Biochemist: Which surface of the target does this binder cover? The target is a thioredoxin family protein from Cyanophyceae, and the binder is a 65-residue minibinder.

Target sequence: MVLSVSERTFTKEVLESQVPVLVNFEAPWCGLCHIIKPLLLQFKSQCGEEIKLVEVNADDNFKLSTTYRLKTLPTLLLIQNGIVRKRLEGFRGREDFFAALSEIKDSYTNLPRTYNSTERRLKATTL

Starting binder: DSEVEFFNYQYRELRKYVKKVPPEEGIRLVKQKLRAVKRAKNKKIKRKRQKELRKLLRKLEKQAQ

A model of the two together, with the target as the first chain:
């Protein structure tokens, strides 16, 4: 089950989230969005509580679509500590979408149970 | 303008999608999109998009007859 987020709840549910948030911008008329939805749910299941998955209807949330300069759908933003860490867009089909999700999964499944972007940066710096 | 480009993309994709679904579902989606466009603050986007969406809606309504 994917939490639907709007302009009213985006700050609380995404920007102020204690864990990274994968934001799926979609729309009911977006065929590829329907195709990738099961893959997103599988990805969420694999990542557990380490990543929060939300969706935003781009038709109903025009300010958010403008703020993040959407060009195509789906567009996925990985937001951590209020900062866009990854932007995934321009998907042609299931295969390049799956590859993009696998890259995110590899990055986050190797992190400690309690994720903290500051802690991760410090570890990378000390190497 | 990136807002205009995104709407042009959305309109193209909406037109493609409504051809793949029953007319009544297409009508529902276009009406939903019209409600969303009414909330837009950009006057150029709002006026032009409403006109195009209403034209599409009329076409779908004829197909549903």
């Amino acid at each position: 089950m994917v939490l639907s987020v709007s302009e009213r709840t985006f700050t609380k549910e995404v920007l102020e989230s204690q864990v990274p948030v994968l934001v799926n911008f979609e729309a009911p008329w977006c065929g590829l969005c329907h195709i990738i939805k099961p893959l997103l749910l599988q990805f969420k299941s694999q990542c557990g509580e380490e990543i929060k998955l939300v969706e935003v209807n781009a038709d109903d949330n025009f300010k958010l679509s403008t703020t993040y300069r959407l060009k195509t759908l789906p567009t996925l933003l990985l937001i951590q500590n209020g900062i866009v860490r990854k932007r995934l867009e321009g998907f042609r089909g299931r295969e390049d979408f799956f590859a993009a999700l696998s890259e995110i999964k590899d990055s986050y499944t190797n992190l400690p149970r309690t994720y903290n972007s500051t802690e991760r940066r410090l570890k990378a710096t000390t190497l | 303008d990136s807002e205009v480009e995104f709407f042009n993309y959305q309109y193209r994709e909406l037109r493609k999608y409504v051809k793949k679904v029953p007319p009544e579902e297409g009508i529902r989606l276009v009406k939903q999109k019209l409600r969303a466009v009414k909330r837009a603050k950009n006057k150029k986007i709002k006026r032009k998009r409403q006109k195009e969406l209403r034209k599409l809606l009329r076409k779908l309504e004829k197909q549903a007859q």

Structural biologist: It covers a patch made mostly of loops: target Trp29, the stretch from Ala58 to Asp60, and another from Arg69 to Leu73, along with Phe62 on a helix. The binder's first helix lays Phe6 against target Ala58, Ser65 and Leu70 through Leu73, and gathers Tyr9, Gln10, Glu13, Leu14 and Tyr17 around target Trp29. From the second helix, Lys33 forms a salt bridge with target Asp59. All structures and binding outcomes here are computational estimates, not measurements.

Biochemist: What happens with Phe7 to Leu and Tyr9 to Phe, in the binder's first helix?

Structural biologist: Computed binding goes down sharply. Tyr9 lies against target Trp29, Thr72 and Leu73 and hydrogen bonds to the Leu73 backbone, while Phe7 has no stable contact. Phenylalanine lacks the hydroxyl for that bond, but the mutant cannot be placed reliably on the target, so either mutation could be responsible. The starting design remains the current lead.

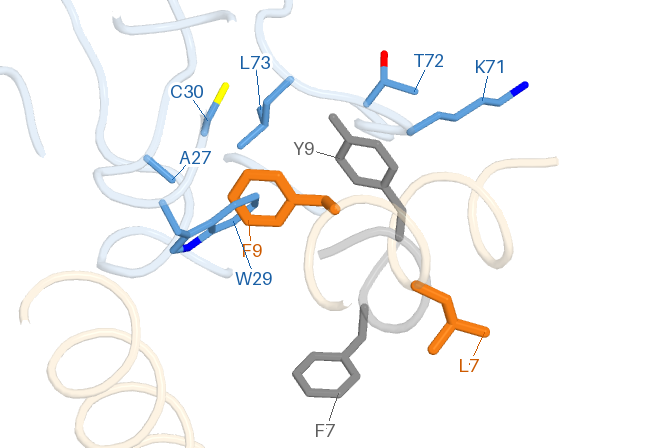
Binder Tyr9 to Phe and Phe7 to Leu, overlaid on the earlier pose near target Trp29, Thr72 and Leu73, with old side chains gray, new ones orange and target residues blue. In every panel, a dashed line is a polar contact in that particular model; only those that persist from model to model count as bonds in the text.

Biochemist: And Leu29 to Gln in the binder's second helix, with Ala40 to Phe in a loop?

Structural biologist: The pair is predicted to be neutral, and is not kept. Glutamine touches target Pro28 as leucine does. Phe40 loses alanine's contact with target Phe62, which binder Arg39 picks up, and binder Gln32 gains a hydrogen bond to target Asp60. These gains may offset losses elsewhere: binder Glu3 stops hydrogen bonding to target Thr66, and binder Tyr17 trades target Gly31 and His34 for Pro28.

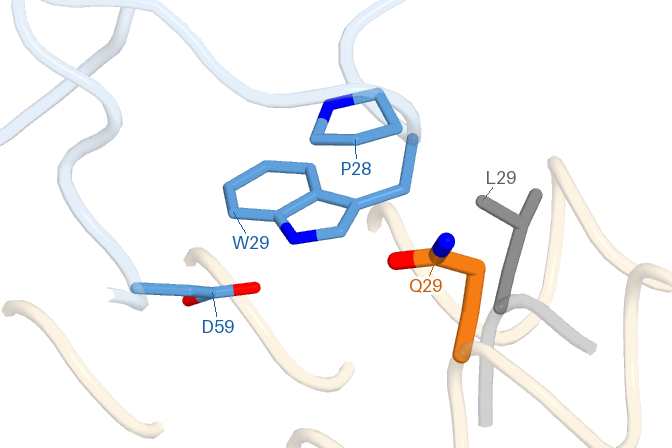
Binder Leu29 to Gln beside target Pro28, Trp29 and Asp59.

Biochemist: How about Leu14 to Gln and Tyr17 to Val, on the first helix?

Structural biologist: They are predicted to impair binding severely. Both original residues rest on target Trp29, and Tyr17 also reaches target Gly31 and hydrogen bonds to His34. No dependable complex emerges, perhaps because a polar glutamine and a short valine cover the tryptophan's indole ring poorly.

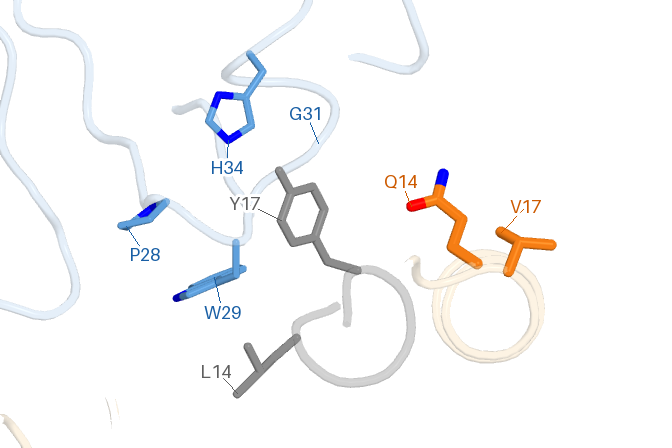
Binder Leu14 to Gln and Tyr17 to Val, overlaid on the earlier pose near target Trp29, Gly31 and His34.

Biochemist: What does Glu3 to Leu with Tyr17 to Ile do?

Structural biologist: The predicted effect is strongly negative, with no settled binding mode. Leucine cannot make Glu3's hydrogen bond to target Thr66, and isoleucine removes the aromatic ring beside target Trp29. That hydrogen bond also disappears in the neutral mutant, so I suspect the missing ring more.

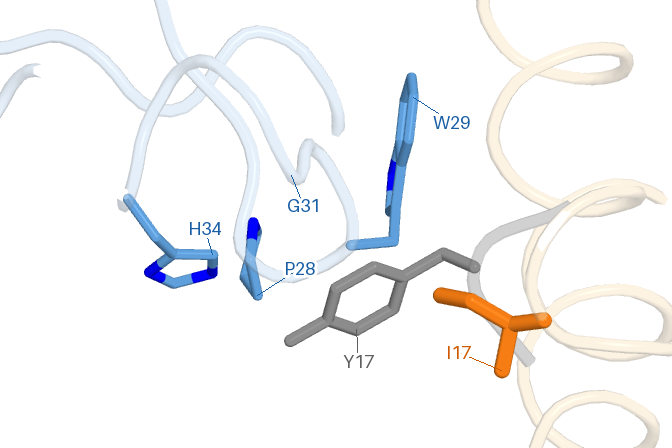
Binder Tyr17 to Ile with target Pro28, Trp29, Gly31 and His34.

Biochemist: And the neighbouring pair, Tyr9 to Leu and Gln10 to Asp?

Structural biologist: Computed binding falls steeply, and the binder's position becomes uncertain. Both original side chains touch target Trp29. Leucine gives up Tyr9's flat ring and its bond to the target backbone, while aspartate may bring an unwelcome negative charge near target Asp59.

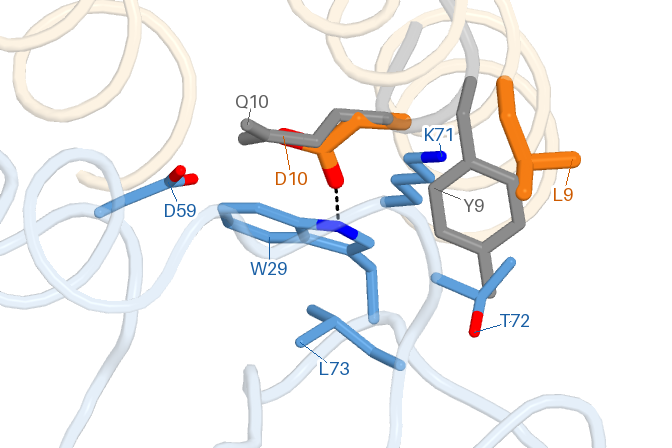
Binder Tyr9 to Leu and Gln10 to Asp among target Trp29, Asp59 and Leu73.

Biochemist: What about Phe6 to Tyr with Gln10 to Phe?

Structural biologist: That mutant is predicted to be highly deleterious. Phe6 sits between target Ala58, Ser65 and the Leu70 loop, and Gln10 borders target Trp29. Both replacements add bulk, so together they may crowd the interface. Without a trustworthy structure I cannot confirm that or blame either alone.

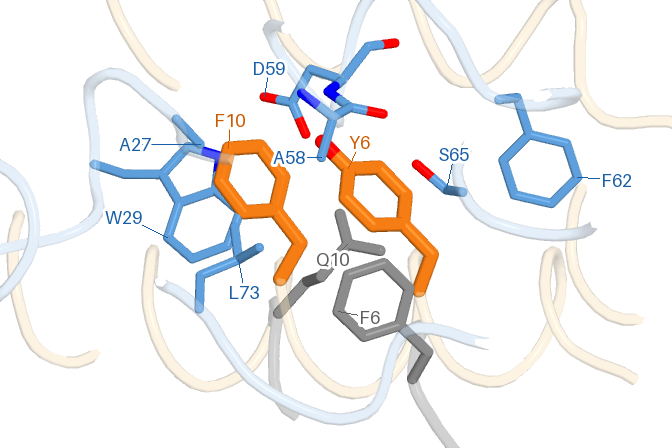
Binder Phe6 to Tyr and Gln10 to Phe, overlaid on the earlier pose near target Trp29, Ala58, Phe62 and Ser65.

Biochemist: How does Gln10 to Arg with Tyr17 to Ala fare?

Structural biologist: Computed binding drops a long way, leaving no convincing placement. Both positions normally contact target Trp29. Alanine strips away most of Tyr17's packing surface, and arginine adds a long, charged chain that may fit badly beside the indole.

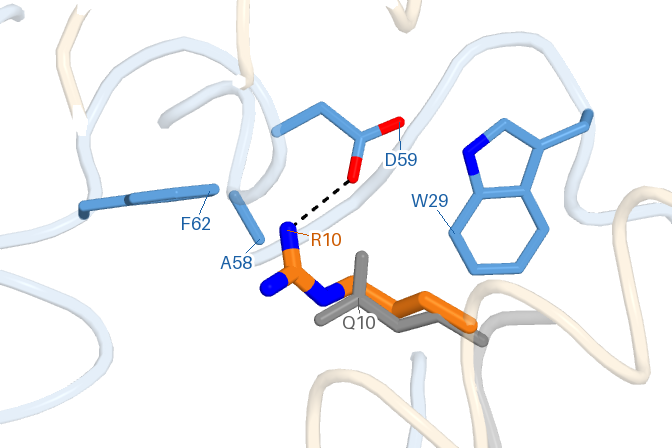
Binder Gln10 to Arg with target Trp29, Ala58, Asp59 and Phe62.

Biochemist: On the second helix, what of Ala36 to Arg and Arg39 to Pro?

Structural biologist: Computed binding is essentially unchanged. Arg36 keeps alanine's contact with target Asp59 and adds a salt bridge to Asp60, a natural pairing for this acidic loop. Arg39 only grazes Asp60, and proline makes no lasting contact. Binder Lys38 now meets target Phe62, while Glu3 loses its hydrogen bond to target Thr66. The exchange brings no net advantage, so the starting design is still the current lead.

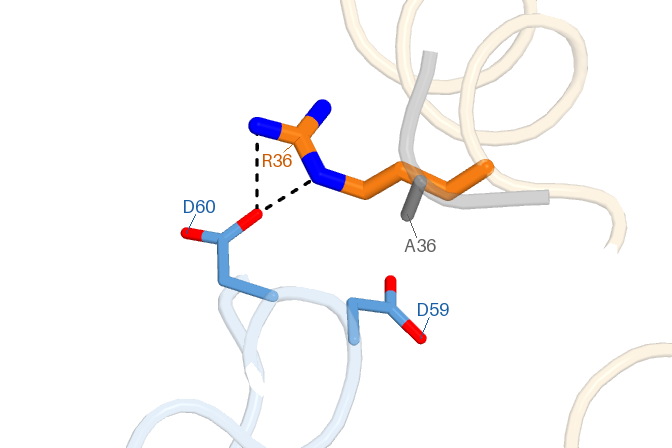
Binder Ala36 to Arg beside target Asp59 and Asp60.

Biochemist: What about Phe6 to Leu and Tyr9 to Ser?

Structural biologist: These are predicted to impair binding greatly. The original rings, about a helical turn apart, together cover target Thr72 and Leu73. Smaller side chains probably leave that loop underpacked, and the mutant finds no clear seat on the target.

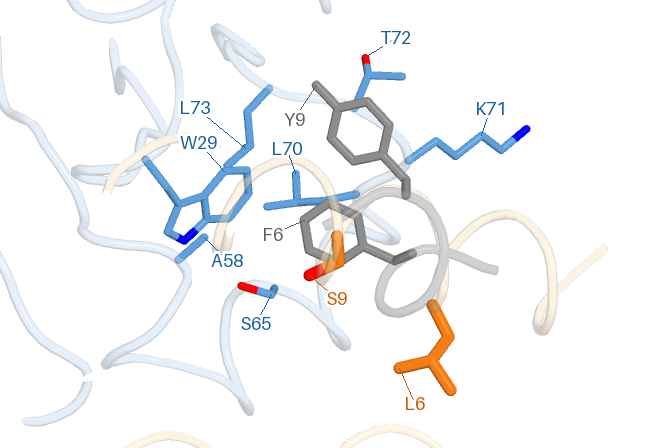
Binder Phe6 to Leu and Tyr9 to Ser, overlaid on the earlier pose near target Trp29 and Leu70 through Leu73.

Biochemist: And Phe6 to Leu paired with Arg39 to His?

Structural biologist: Again the predicted effect is strongly negative, without a reliable complex. Arg39 merely brushes target Asp60 and is replaced in a neutral mutant, whereas Phe6 is extensively packed. That points toward the loss of the ring at position 6, though histidine is not cleared.

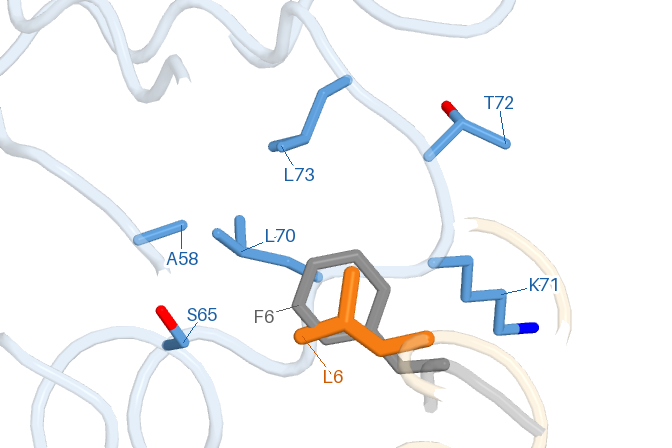
Binder Phe6 to Leu among target Ala58, Ser65 and Leu70 through Leu73.

Biochemist: What happens with Phe6 to Tyr and Leu14 to Ile?

Structural biologist: Computed binding goes up, and this mutant becomes the current lead. Tyr6 keeps target Leu70, Lys71 and Leu73 but leaves Ala58, Ser65 and Thr72. Ile14 stays on target Trp29. Binder Ser2 gains target Arg69 and Lys71, and binder Glu5 also meets Lys71. Meanwhile, Glu3's hydrogen bond and Tyr17's contacts with target Gly31 and His34 disappear. The helix seems to settle toward the Lys71 loop while preserving aromatic and hydrophobic packing, but the credit belongs to the pair.

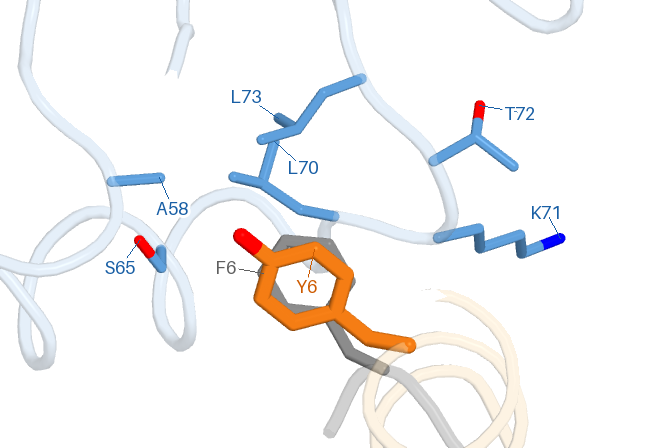
Binder Phe6 to Tyr among target Ala58, Ser65 and Leu70 through Leu73.

Biochemist: From there, what do binder Glu5 to Tyr and Leu29 to Arg do?

Structural biologist: They are predicted to be very deleterious. In the current lead, Glu5 lies against target Lys71, and binder Leu29 against target Trp29. The new contacts are uncertain, but removing an acid beside a lysine and putting a charge into the packing around the tryptophan could both hurt.

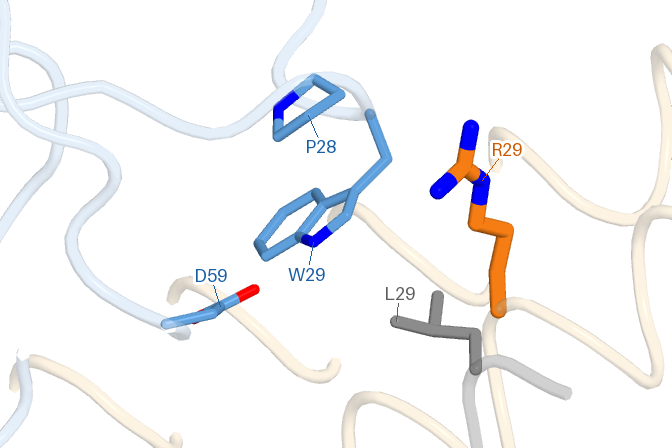
Binder Leu29 to Arg with target Pro28, Trp29 and Asp59.

Biochemist: And Tyr9 to His with Glu13 to Asp?

Structural biologist: Computed binding goes down heavily, with no well-defined complex. Both original residues touch target Trp29, and Tyr9 also spans to target Thr72 and Leu73. A smaller, more polar ring and a shorter acid may be unable to cover the same surface.

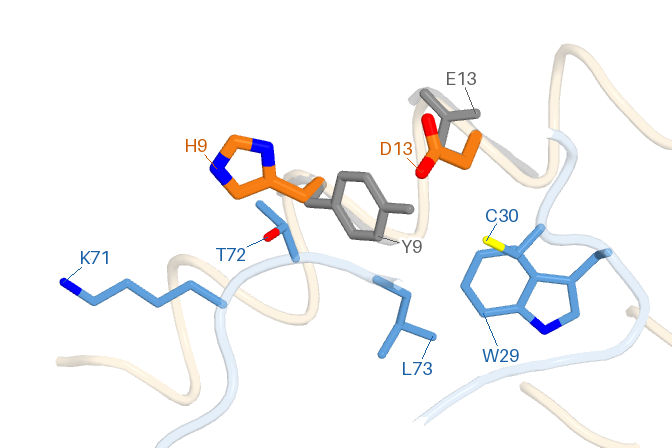
Binder Tyr9 to His and Glu13 to Asp near target Trp29, Thr72 and Leu73.

Biochemist: How about Tyr9 to Phe with Lys33 to Leu?

Structural biologist: The predicted effect is about neutral, so the current lead stands. Phe9 retains the packing against target Trp29, Thr72 and Leu73 without the backbone hydrogen bond. Leu33 touches target Asp59, but lysine's salt bridge and Trp29 contact are gone. Binder Tyr6 may compensate, gaining a hydrogen bond to target Asp59 and contacts with Trp29 and Phe62. In this setting, then, the hydroxyl at position 9 is dispensable.

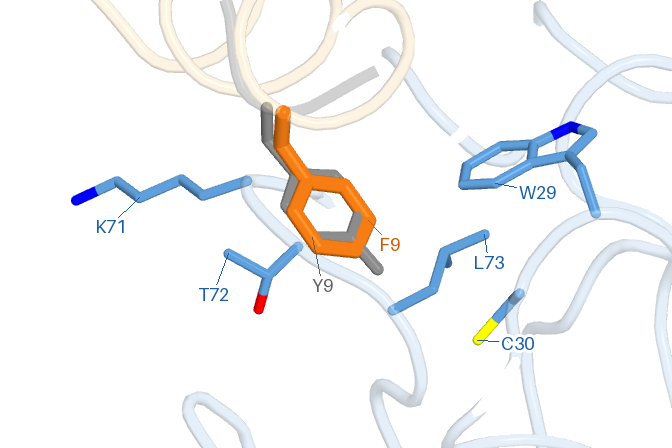
Binder Tyr9 to Phe beside target Trp29, Thr72 and Leu73.

Biochemist: What about Gln10 to Leu and Ala36 to His, one on each helix?

Structural biologist: They are predicted to improve binding, and both join the current lead. Leu10 keeps glutamine's contact with target Trp29, plausibly offering the indole a better hydrophobic partner. Ala36 has no persistent contact in the preceding lead, whereas His36 rests against target Asp59 and Phe62 and hydrogen bonds to the Asp59 backbone. Binder Tyr6 and Phe7 also gain target Phe62, and binder Gln32 gains Asp59. In exchange, Tyr6 leaves target Leu73, Lys33 leaves target Trp29, and Arg39 leaves target Phe62. Either mutation, or both, could drive the gain.

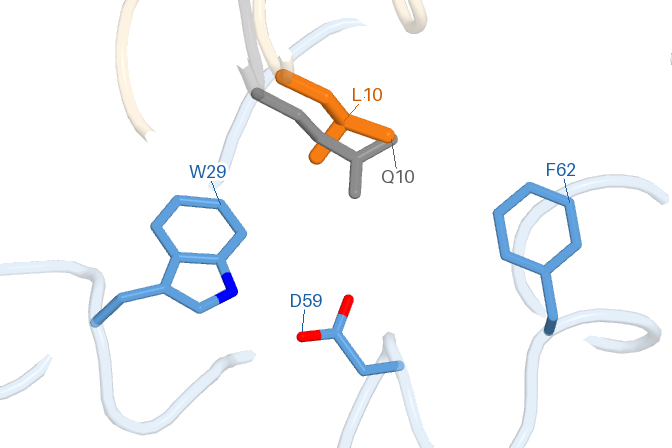
Binder Gln10 to Leu with target Trp29, Asp59 and Phe62.

Biochemist: And Ile14 to Met with His36 to Phe?

Structural biologist: Computed binding declines sharply. Met14 fails to hold isoleucine's contact with target Trp29. Phe36 still touches target Asp59, but has no ring nitrogen for the backbone hydrogen bond and loses Phe62. Binder Tyr6 also loses Phe62, although Tyr9 gains target Lys71. Both helices appear to give up useful contacts.

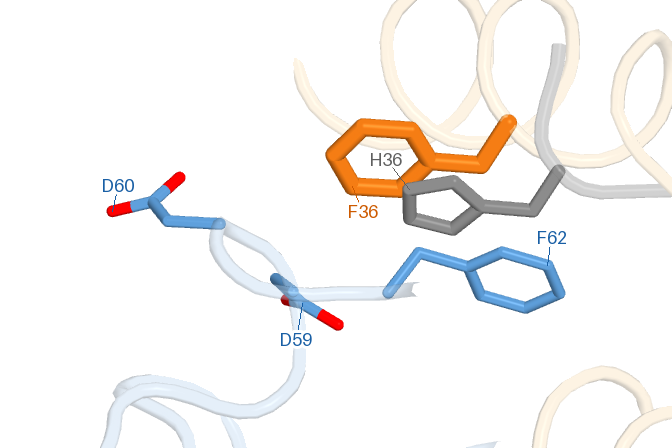
Binder His36 to Phe beside target Asp59, Asp60 and Phe62.

Biochemist: What do Leu10 to Val and Glu13 to Ile give?

Structural biologist: A large drop in computed binding, and no credible arrangement on the target. Leu10 and Glu13 both lean on target Trp29. Their replacements branch close to the backbone, which may shorten their reach and make the helix less stable.

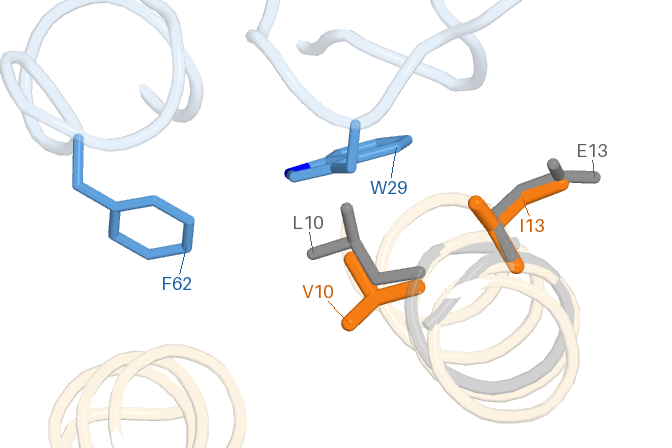
Binder Leu10 to Val and Glu13 to Ile, overlaid on the earlier pose near target Trp29 and Phe62.

Biochemist: How about Tyr6 to Asn and His36 to Ala?

Structural biologist: That pair is predicted to be strongly deleterious. Tyr6 contacts target Phe62, Leu70 and Lys71, and His36 holds target Asp59 and Phe62. The mutant's placement is unresolved, but removing both rings probably uncovers Phe62, and alanine cannot supply histidine's hydrogen bond.

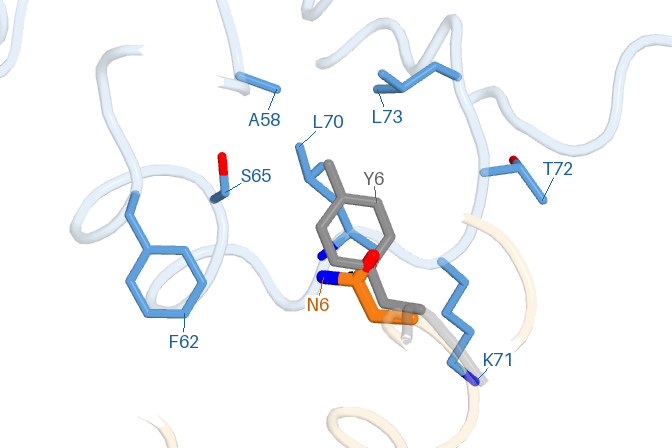
Binder Tyr6 to Asn among target Phe62, Leu70, Lys71 and Leu73.

Biochemist: Which design comes out best overall?

Structural biologist: The one carrying Phe6 to Tyr, Gln10 to Leu, Leu14 to Ile and Ala36 to His. Its computed binding is far better than the starting design's, and its interface is confidently predicted.

Final binder: DSEVEYFNYLYREIRKYVKKVPPEEGIRLVKQKLRHVKRAKNKKIKRKRQKELRKLLRKLEKQAQ

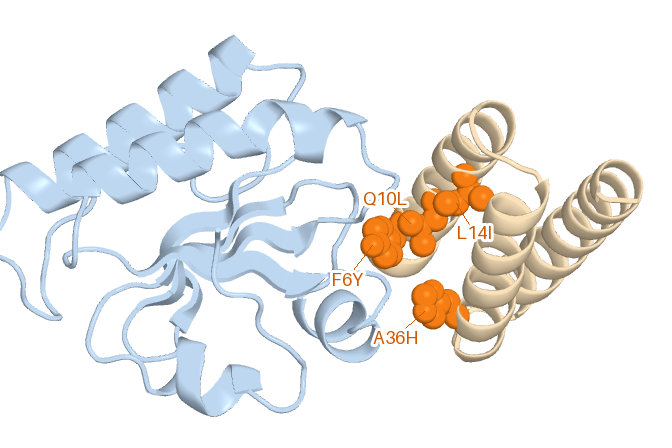
The whole final complex, with the target pale blue, the binder pale orange and side chains that differ from the start as orange spheres.

Biochemist: So what does this target want from a binder?

Structural biologist: The predictions favor close packing around target Trp29, supplied by binder Tyr9, Leu10, Glu13, Ile14, Tyr17 and Leu29. They favor tyrosine or phenylalanine at binder position 9, bridging to target Thr72 and Leu73, and at position 6, against target Leu70 and Lys71. Binder Ser2 and Glu5 extend the contact along that loop. On the second helix, the favored design has His36 bonding to the target Asp59 backbone and joining binder Tyr6 and Phe7 around target Phe62. Salt bridges seem less decisive, since mutants that add or remove one come out neutral.

The predictions disfavor mutants that shrink the rings at binder positions 6, 9 or 17, put a charge at 10 or 29, or replace Glu13 with aspartate or isoleucine. Hydrophobicity alone seems insufficient: mutants with valine or phenylalanine at 10, or methionine at 14 alongside phenylalanine at 36, have much poorer computed binding. Because the mutations come in pairs, each preference at a single position remains an inference.